# Reading a nanobody interface, swap by swap

The target, a DUF3077 domain-containing protein: MPTLKRFSVQGTAVGSEQSIQLDEISILAEPDTLRALGEFLIKAATDMAADGLEHVHLQEVIEGFSHERHVDFIALNRALILPA

The starting nanobody: EVQLVESGGGVVQPGGSLRLSCAASGFTISRAFLYWYRQAAGIERELIASIGQIGDTRYVDSVKGRFTISRDNSENTMYLQMNSLRAEDTGLYYCAARRVDIEEDGSYRYWGQGTLVTVSS

This is the structural model for those sequences.
């Protein structure tokens, strides 16, 4: 297992546009869906390393995305975030 | 106060073009990720295009090759050039911004109020 560098997670409550910082996330899904989410993150990391991709949304890359059945995942490249 | 104001919507025939603008105030867009979403009647709002802080652009397949997102940091304004418009492109188009505060580990999203695009013959 590789050593993980610092990262953080923000979430948006259903029906709200306000983001909050999260201490813990739970993903309730069947194994094939969990695998697909893992593959999304791996692909995002690969593209970030190869092409300097700044960010990617799950809803950009999967067919049939629906907020009724899914939650969007946004991978943000921490190395490319400009300082305030 | 953070504001995003869209403009440029209107009625256009199939095959036509429109250019949408999103003027920002209360923050500098150079420090933000910027997005266009659209919402057709009876359908969920969908992300269609995004542009990162250093200019990385992404599009969903349904608009790729027809729409172009761009930003002009000196005017604090984002654009969406829409070409080869189709009836299914009809909807409310929203701009959105995400500001990331790496020191506070915060991420904040802001929305415009939308501009209507109607594609009809």
């Amino acid at each position: 297992m590789p050593t993980l560098k610092r990262f953080s997670v923000q979430g948006t409550a259903v029906g709200s546009e306000q983001s909050i910082q999260l201490d813990e996330i739970s993903i309730l899904a069947e194994p094939d869906t969990l695998r697909a989410l893992g593959e999304f993150l791996i692909k995002a990391a690969t593209d970030m390393a190869a092409d300097g991709l700044e960010h990617v949304h799950l809803q950009e890359v999967i067919e049939g995305f629906s907020h009724e059945r899914h939650v969007d995942f946004i991978a943000l490249n921490r190395a490319l975030i400009l300082p305030a | 106060e953070v504001q995003l104001v869209e403009s440029g919507g209107g009625v256009v025939q199939p095959g036509g073009s429109l250019r949408l603008s999103c003027a920002a105030s209360g923050f500098t867009i150079s420090r933000a990720f910027l997005y266009w979403y659209r919402q057709a009647a009876g359908i969920e709002r969908e992300l269609i295009a995004s542009i990162g802080q250093i200019g990385d652009t992404r599009y969903v397949d349904s608009v790729k090759g027809r729409f172009t997102i761009s930003r002009d940091n000196s005017e604090n304004t984002m654009y969406l050039q829409m070409n080869s418009l189709r009836a299914e492109d009809t909807g409310l188009y929203y701009c959105a911004a995400r500001r990331v505060d790496i020191e506070e580990d915060g991420s904040y999203r802001y929305w415009g109020q939308g501009t209507l695009v109607t594609v009809s013959s």

Numbering runs sequentially along each chain. At the start, the binder's CDR2 loop lies along target residues Leu53 to Glu60, CDR1 touches target His55, Leu76 and Ile81, and CDR3 reaches target Gln10, Ser19 and Arg78. The framework adds contacts around target Glu17, His57 and Ser66.

Nothing here is measured: structures and binding outcomes alike are predictions. Each round modifies the best design so far, called the reference.

## Round 1: Asp56Asn, Arg58Tyr, Asp105Arg

What happens when two CDR2 charges go and a CDR3 charge reverses?

Result: The swaps are expected to hurt, so the reference stays. Binder Arg58 forms a salt bridge with target Glu60, and binder Asp105 with target Arg6 and Arg78. The replacements cannot keep these pairings, a plausible cost, though the variant cannot be placed reliably.

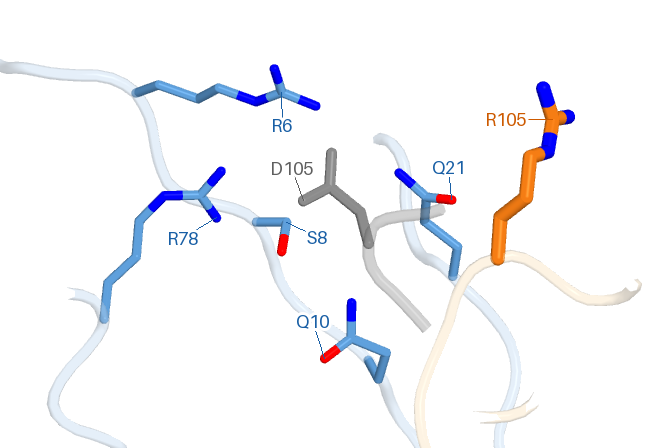
Asp105Arg, overlaid on the earlier pose near target Arg6 and Arg78, with the old side chain gray, the new orange and target residues blue. These views use one predicted model apiece and draw its polar contacts as dashes; some don't hold up in repeat predictions, and the text doesn't count them.

## Round 2: Ile54Val

Does trimming one carbon from this CDR2 side chain matter?

Result: No real change is expected, and the reference stands. The hydrogen bond to target Glu54 comes from the binder's backbone, so valine keeps it, while also touching target Leu82.

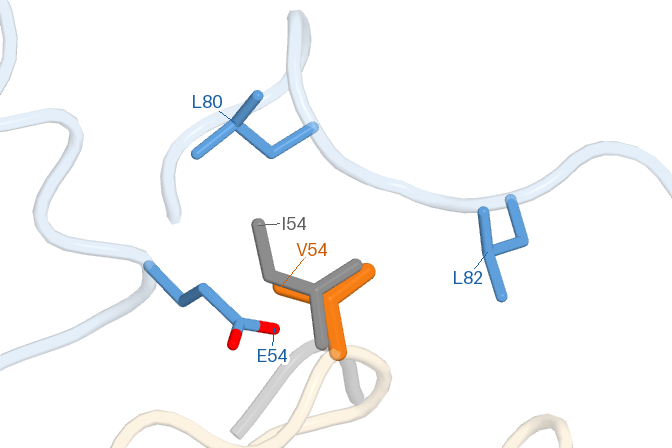
Ile54Val beside target Glu54, Leu80 and Leu82.

## Round 3: Arg31Gly, Glu104Asp

What about removing a CDR1 side chain and shortening a CDR3 acid?

Result: This pair is expected to hurt and is dropped. Binder Arg31 hydrogen-bonds to the backbone of target Pro83, whereas binder Glu104 only grazes target Gln21. That makes the lost arginine the likelier cause, but there is no dependable structure to check.

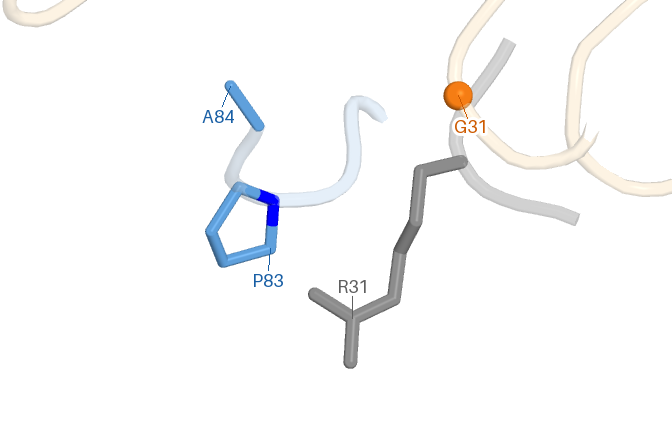
Arg31Gly near target Pro83 and Ala84.

## Round 4: Arg58Tyr, Ser107Ala

How does the CDR2 tyrosine fare alongside an alanine in CDR3?

Result: Together they are expected to hurt; neither is kept. Tyrosine cannot form a salt bridge with target Glu60, and alanine removes a hydroxyl beside target Gln10. With the variant's placement uncertain, either could be responsible.

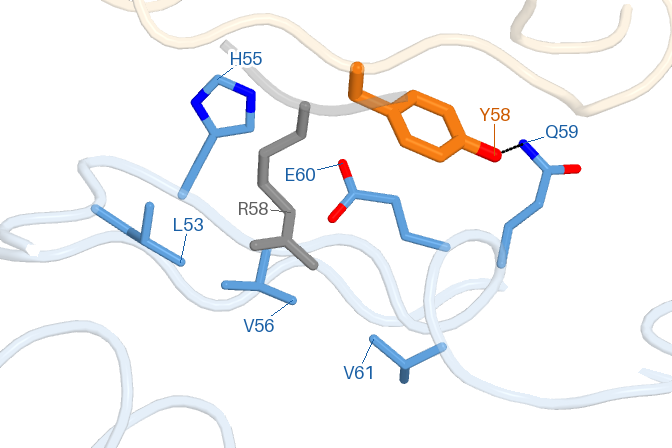
Arg58Tyr near target Val56 and Glu60.

## Round 5: Val100Tyr

What does a large aromatic ring do at this CDR3 position?

Result: It is expected to help, and Tyr100 enters the reference. Valine rests on target Ile81, while tyrosine lies against target Leu76. Binder Ser107 gains hydrogen bonds around target Gln10, Gln18 and Ser19, suggesting that the loop settles differently, even though binder Asp105 loses both salt bridges.

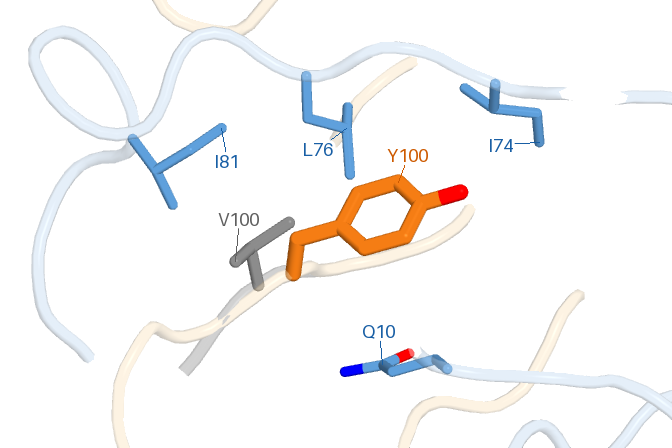
Val100Tyr with target Leu76 and Ile81.

## Round 6: Asp56Asn

Does neutralizing this CDR2 acid matter on its own?

Result: The prediction is about level, so Asp56 remains. Asparagine removes a negative charge near target Glu54 and preserves the hydrogen bonds to it. Any repulsion there seems to cost little.

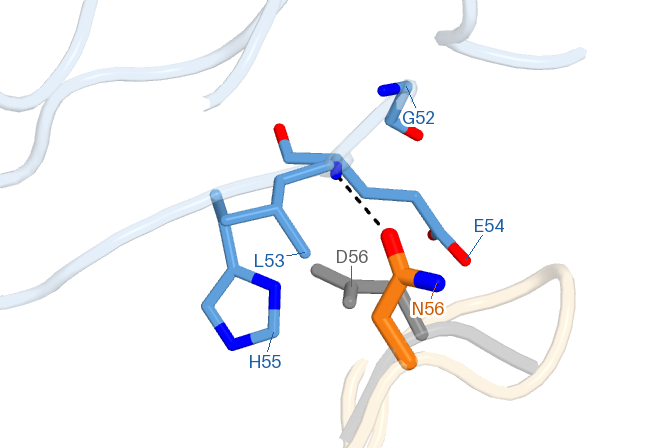
Asp56Asn beside target Leu53 and Glu54.

## Round 7: Tyr35Arg, Ser50Thr, Ser107Val

What follows from changing a hydroxyl-bearing residue in every CDR?

Result: The trio is expected to hurt badly and is discarded. In the reference, binder Tyr35 leans on target His57, binder Ser50 hydrogen-bonds to target His55 and Glu60, and binder Ser107 to target Gln10. Arginine loses the ring, threonine may crowd its site, and valine lacks a hydroxyl. No trustworthy pose emerges to narrow down the cause.

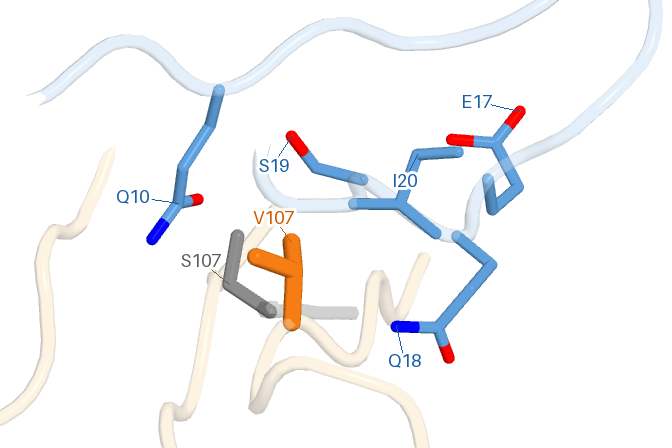
Ser107Val, overlaid on the earlier pose near target Gln10, Gln18 and Ser19.

## Round 8: Ile54Leu, Asp105Glu, Tyr108Phe

Do three conservative swaps add up to anything?

Result: They are expected to make little difference, and the reference holds. Leucine retains contact with target Glu54, Leu80 and Leu82, as does phenylalanine with target Glu17 and Gln18. Binder position 105 loses a backbone hydrogen bond to target Gln21 without evident net cost.

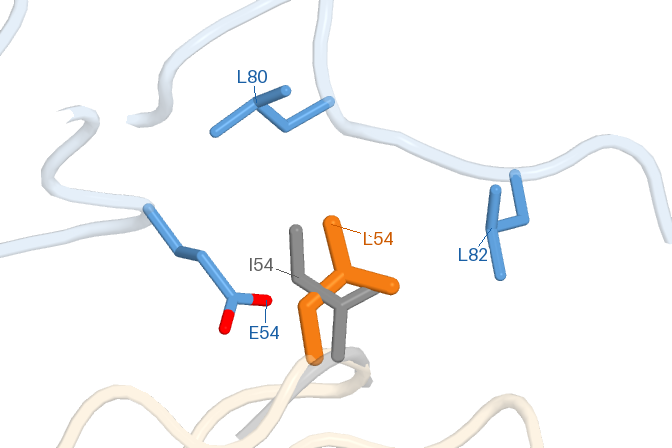
Ile54Leu against target Glu54, Leu80 and Leu82.

## Round 9: Ile102Ser, Glu104Phe

Suppose one CDR3 position turns polar while another turns hydrophobic?

Result: This exchange is expected to help, and both swaps join the reference. Where glutamate hardly reached the target, binder Phe104 nestles against target Ser8, Val9, Gln10 and Leu76. Binder Ser102 trades isoleucine's contact with target Ile81 for hydrogen bonds to the target backbone at Leu82 and Ala84. Ring burial and the new bonds may both contribute; their shares cannot be separated.

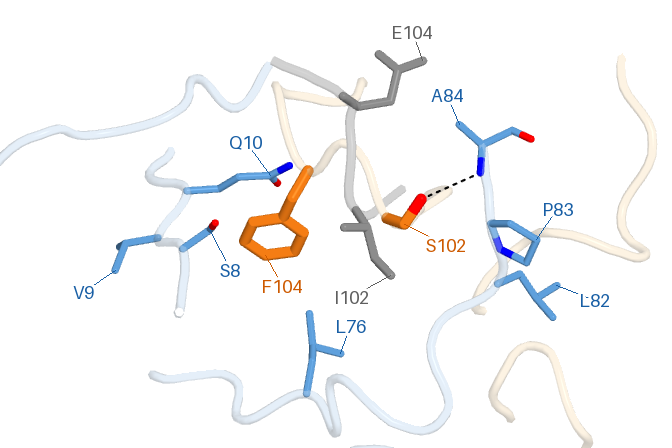
Glu104Phe and Ile102Ser with target Val9, Gln10, Leu76, Leu82 and Ala84.

## Round 10: Ile54Leu, Glu103Asp, Asp105Glu

What if leucine returns while two CDR3 acids trade lengths?

Result: Predicted binding hardly moves, and nothing carries forward. Binder position 54 still meets target Glu54 and Leu80, position 103 still meets target Ala84, and position 105 stays peripheral.

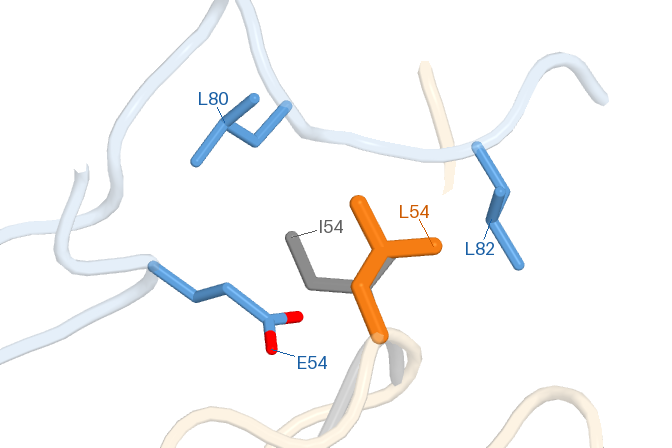
Ile54Leu near target Glu54, Leu80 and Leu82.

## Round 11: Gly55Asn, Arg58Tyr, Asp101Val

How does the binder respond to losing a glycine and two charges?

Result: These swaps are expected to hurt greatly, leaving the reference unchanged. Binder Arg58 now lies across target Leu53, His55 and Val56 while pairing with target Glu60. Every variant carrying Tyr58 has fallen behind, which implicates that swap without isolating it, and this one has no reliable bound structure.

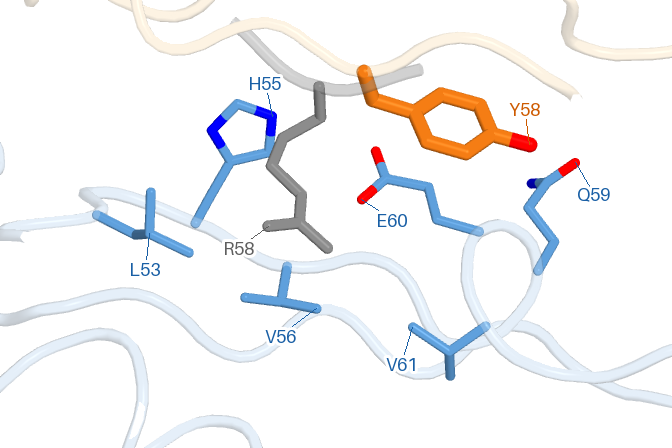
Arg58Tyr among target Leu53, His55, Val56 and Glu60.

## Round 12: Ile51Thr

Does a smaller, more polar residue register here in CDR2?

Result: The swap is predicted to be neutral and is not adopted. Either side chain merely brushes target His55, so there is probably little to gain or lose.

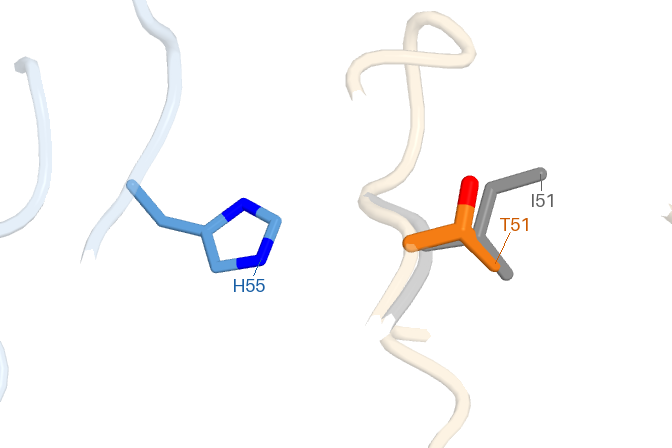
Ile51Thr near target His55.

## Round 13: Tyr108Phe

What is this CDR3 tyrosine's hydroxyl worth?

Result: Removing it is expected to neither help nor hurt, so the reference is retained. Both rings sit against target Glu17 and Gln18, suggesting that the ring supplies the contact.

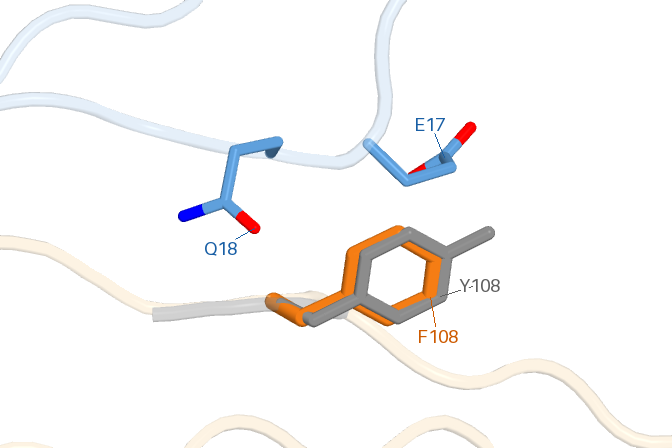
Tyr108Phe against target Glu17 and Gln18.

## Round 14: Gly106Ala, Tyr108Phe, Arg109Lys

And if that swap comes with two nearby changes?

Result: The combination is expected to help and becomes the reference. Binder Ala106 only skims the target, and binder Lys109 keeps a backbone hydrogen bond to target Glu17 but loses arginine's salt bridge. These contacts do not explain the gain. New hydrogen bonds from the backbones of binder Phe104 and Asp105 to target Gln10 hint at a better-seated loop.

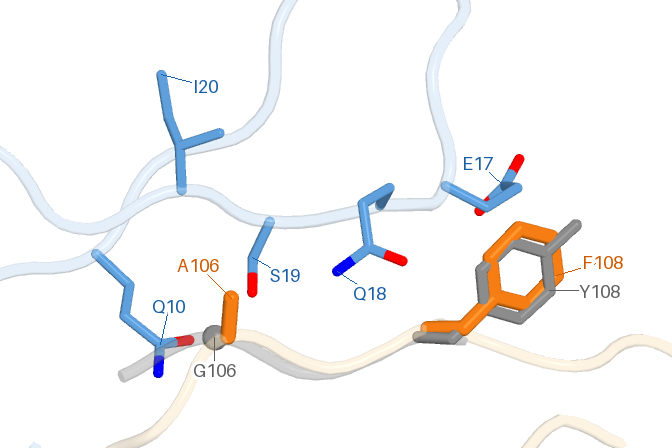
Gly106Ala and Tyr108Phe with target Gln10, Glu17, Gln18 and Ser19.

## Round 15: Gly52Asn, Ser102Met

What happens when two small residues grow?

Result: The pair is expected to hurt severely and is set aside. Asparagine gains a hydrogen bond to target Glu54, and methionine touches target Ile81, Leu82 and Pro83. However, the serine's bonds to target Leu82 and Ala84 vanish, as do bonds from binder Gln53 and Ile54. The added bulk may displace more valuable contacts.

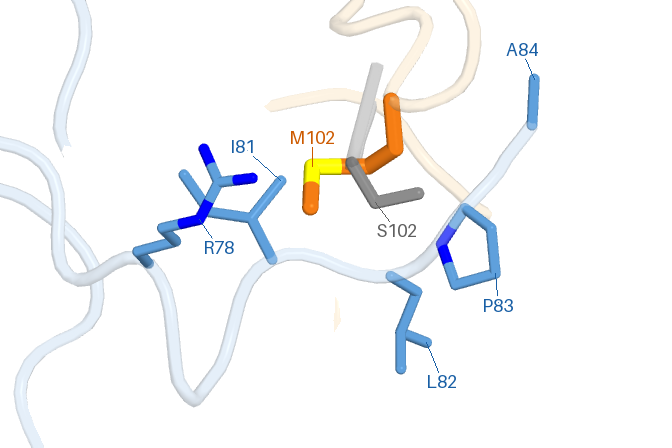
Ser102Met beside target Ile81, Leu82, Pro83 and Ala84.

## Round 16: Phe104Arg, Ser107Thr

How does CDR3 take a new positive charge and an extra methyl?

Result: They are expected to hurt a great deal, and the reference stays. Arginine abandons the ring's patch on target Ser8, Val9, Gln10 and Leu76, while threonine keeps the backbone pairing with target Ser19. Lost aromatic packing seems the likelier cause, though neither swap is tried alone.

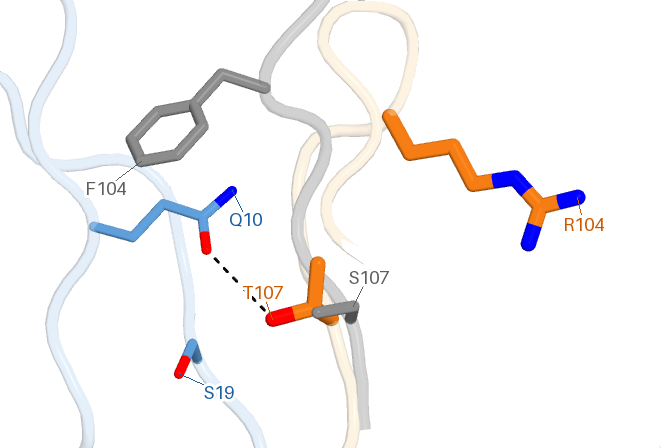
Phe104Arg and Ser107Thr near target Gln10 and Ser19, with the old binder overlaid on the new pose.

## Round 17: Gln53Tyr, Ala106Thr

What do a ring in CDR2 and a branched residue in CDR3 bring?

Result: The change is expected to hurt sharply and is not kept. Tyrosine reaches target Ile81 but loses glutamine's hydrogen bond to the backbone of target Leu82, while threonine meets target Ser19. Binder Arg31 and Asp101 also lose contacts with target Pro83 and Ala84. New salt bridges from binder Glu103 to target Arg6 and Arg78 apparently do not compensate.

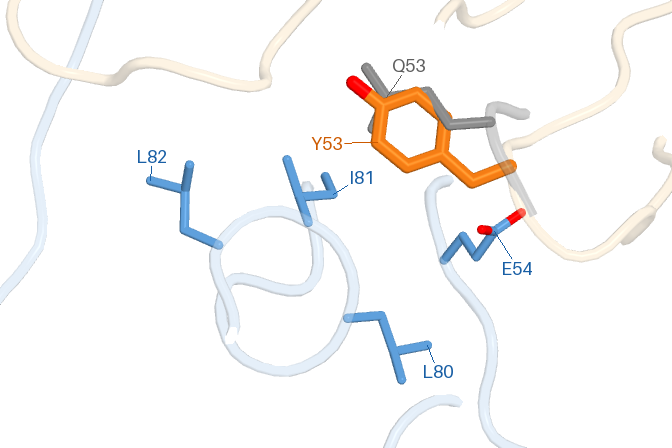
Gln53Tyr with target Glu54, Ile81 and Leu82.

## What does this target want?

The best design comes from round 14 and carries Val100Tyr, Ile102Ser, Glu104Phe, Gly106Ala, Tyr108Phe and Arg109Lys, all in CDR3. Together they are expected to help greatly relative to the start, with moderate confidence in the modelled interface.

Its sequence: EVQLVESGGGVVQPGGSLRLSCAASGFTISRAFLYWYRQAAGIERELIASIGQIGDTRYVDSVKGRFTISRDNSENTMYLQMNSLRAEDTGLYYCAARRYDSEFDASFKYWGQGTLVTVSS

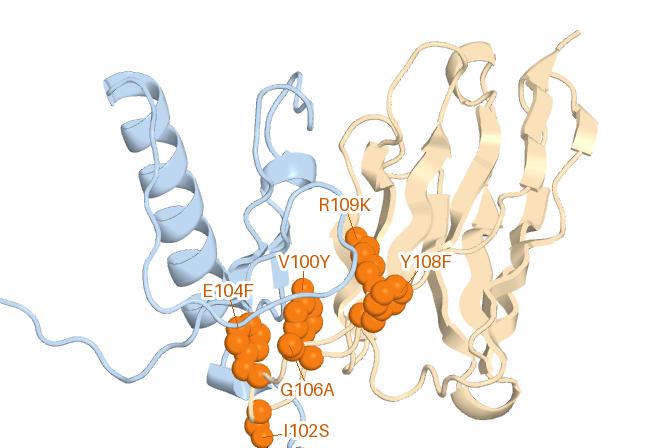
The whole final complex, with the target pale blue, the binder pale orange and side chains that differ from the start as orange spheres.

The predictions favor aromatic rings at binder positions 100 and 104, joining binder Phe33 around target Leu76. They also favor small serines at binder positions 102 and 107, where the backbone pairs with target Leu82 and Ser19.

Elsewhere, the favored binders keep Arg58 against target Glu60, Tyr35 on target His57 and Ser50 at target His55, with Arg31 and Gln53 bonding to the target's C-terminal backbone. Support for most of these choices comes from combined swaps. Binder positions 51, 54, 56 and 108 tolerate modest changes.

The predictions argue against enlarging binder Gly52, Ser102 or Ser107, putting a charge at binder position 104, or trading hydrogen bonds to the target's backbone for bulk. They favor a close-fitting CDR3, with packed rings and paired backbones, even at the price of some salt bridges.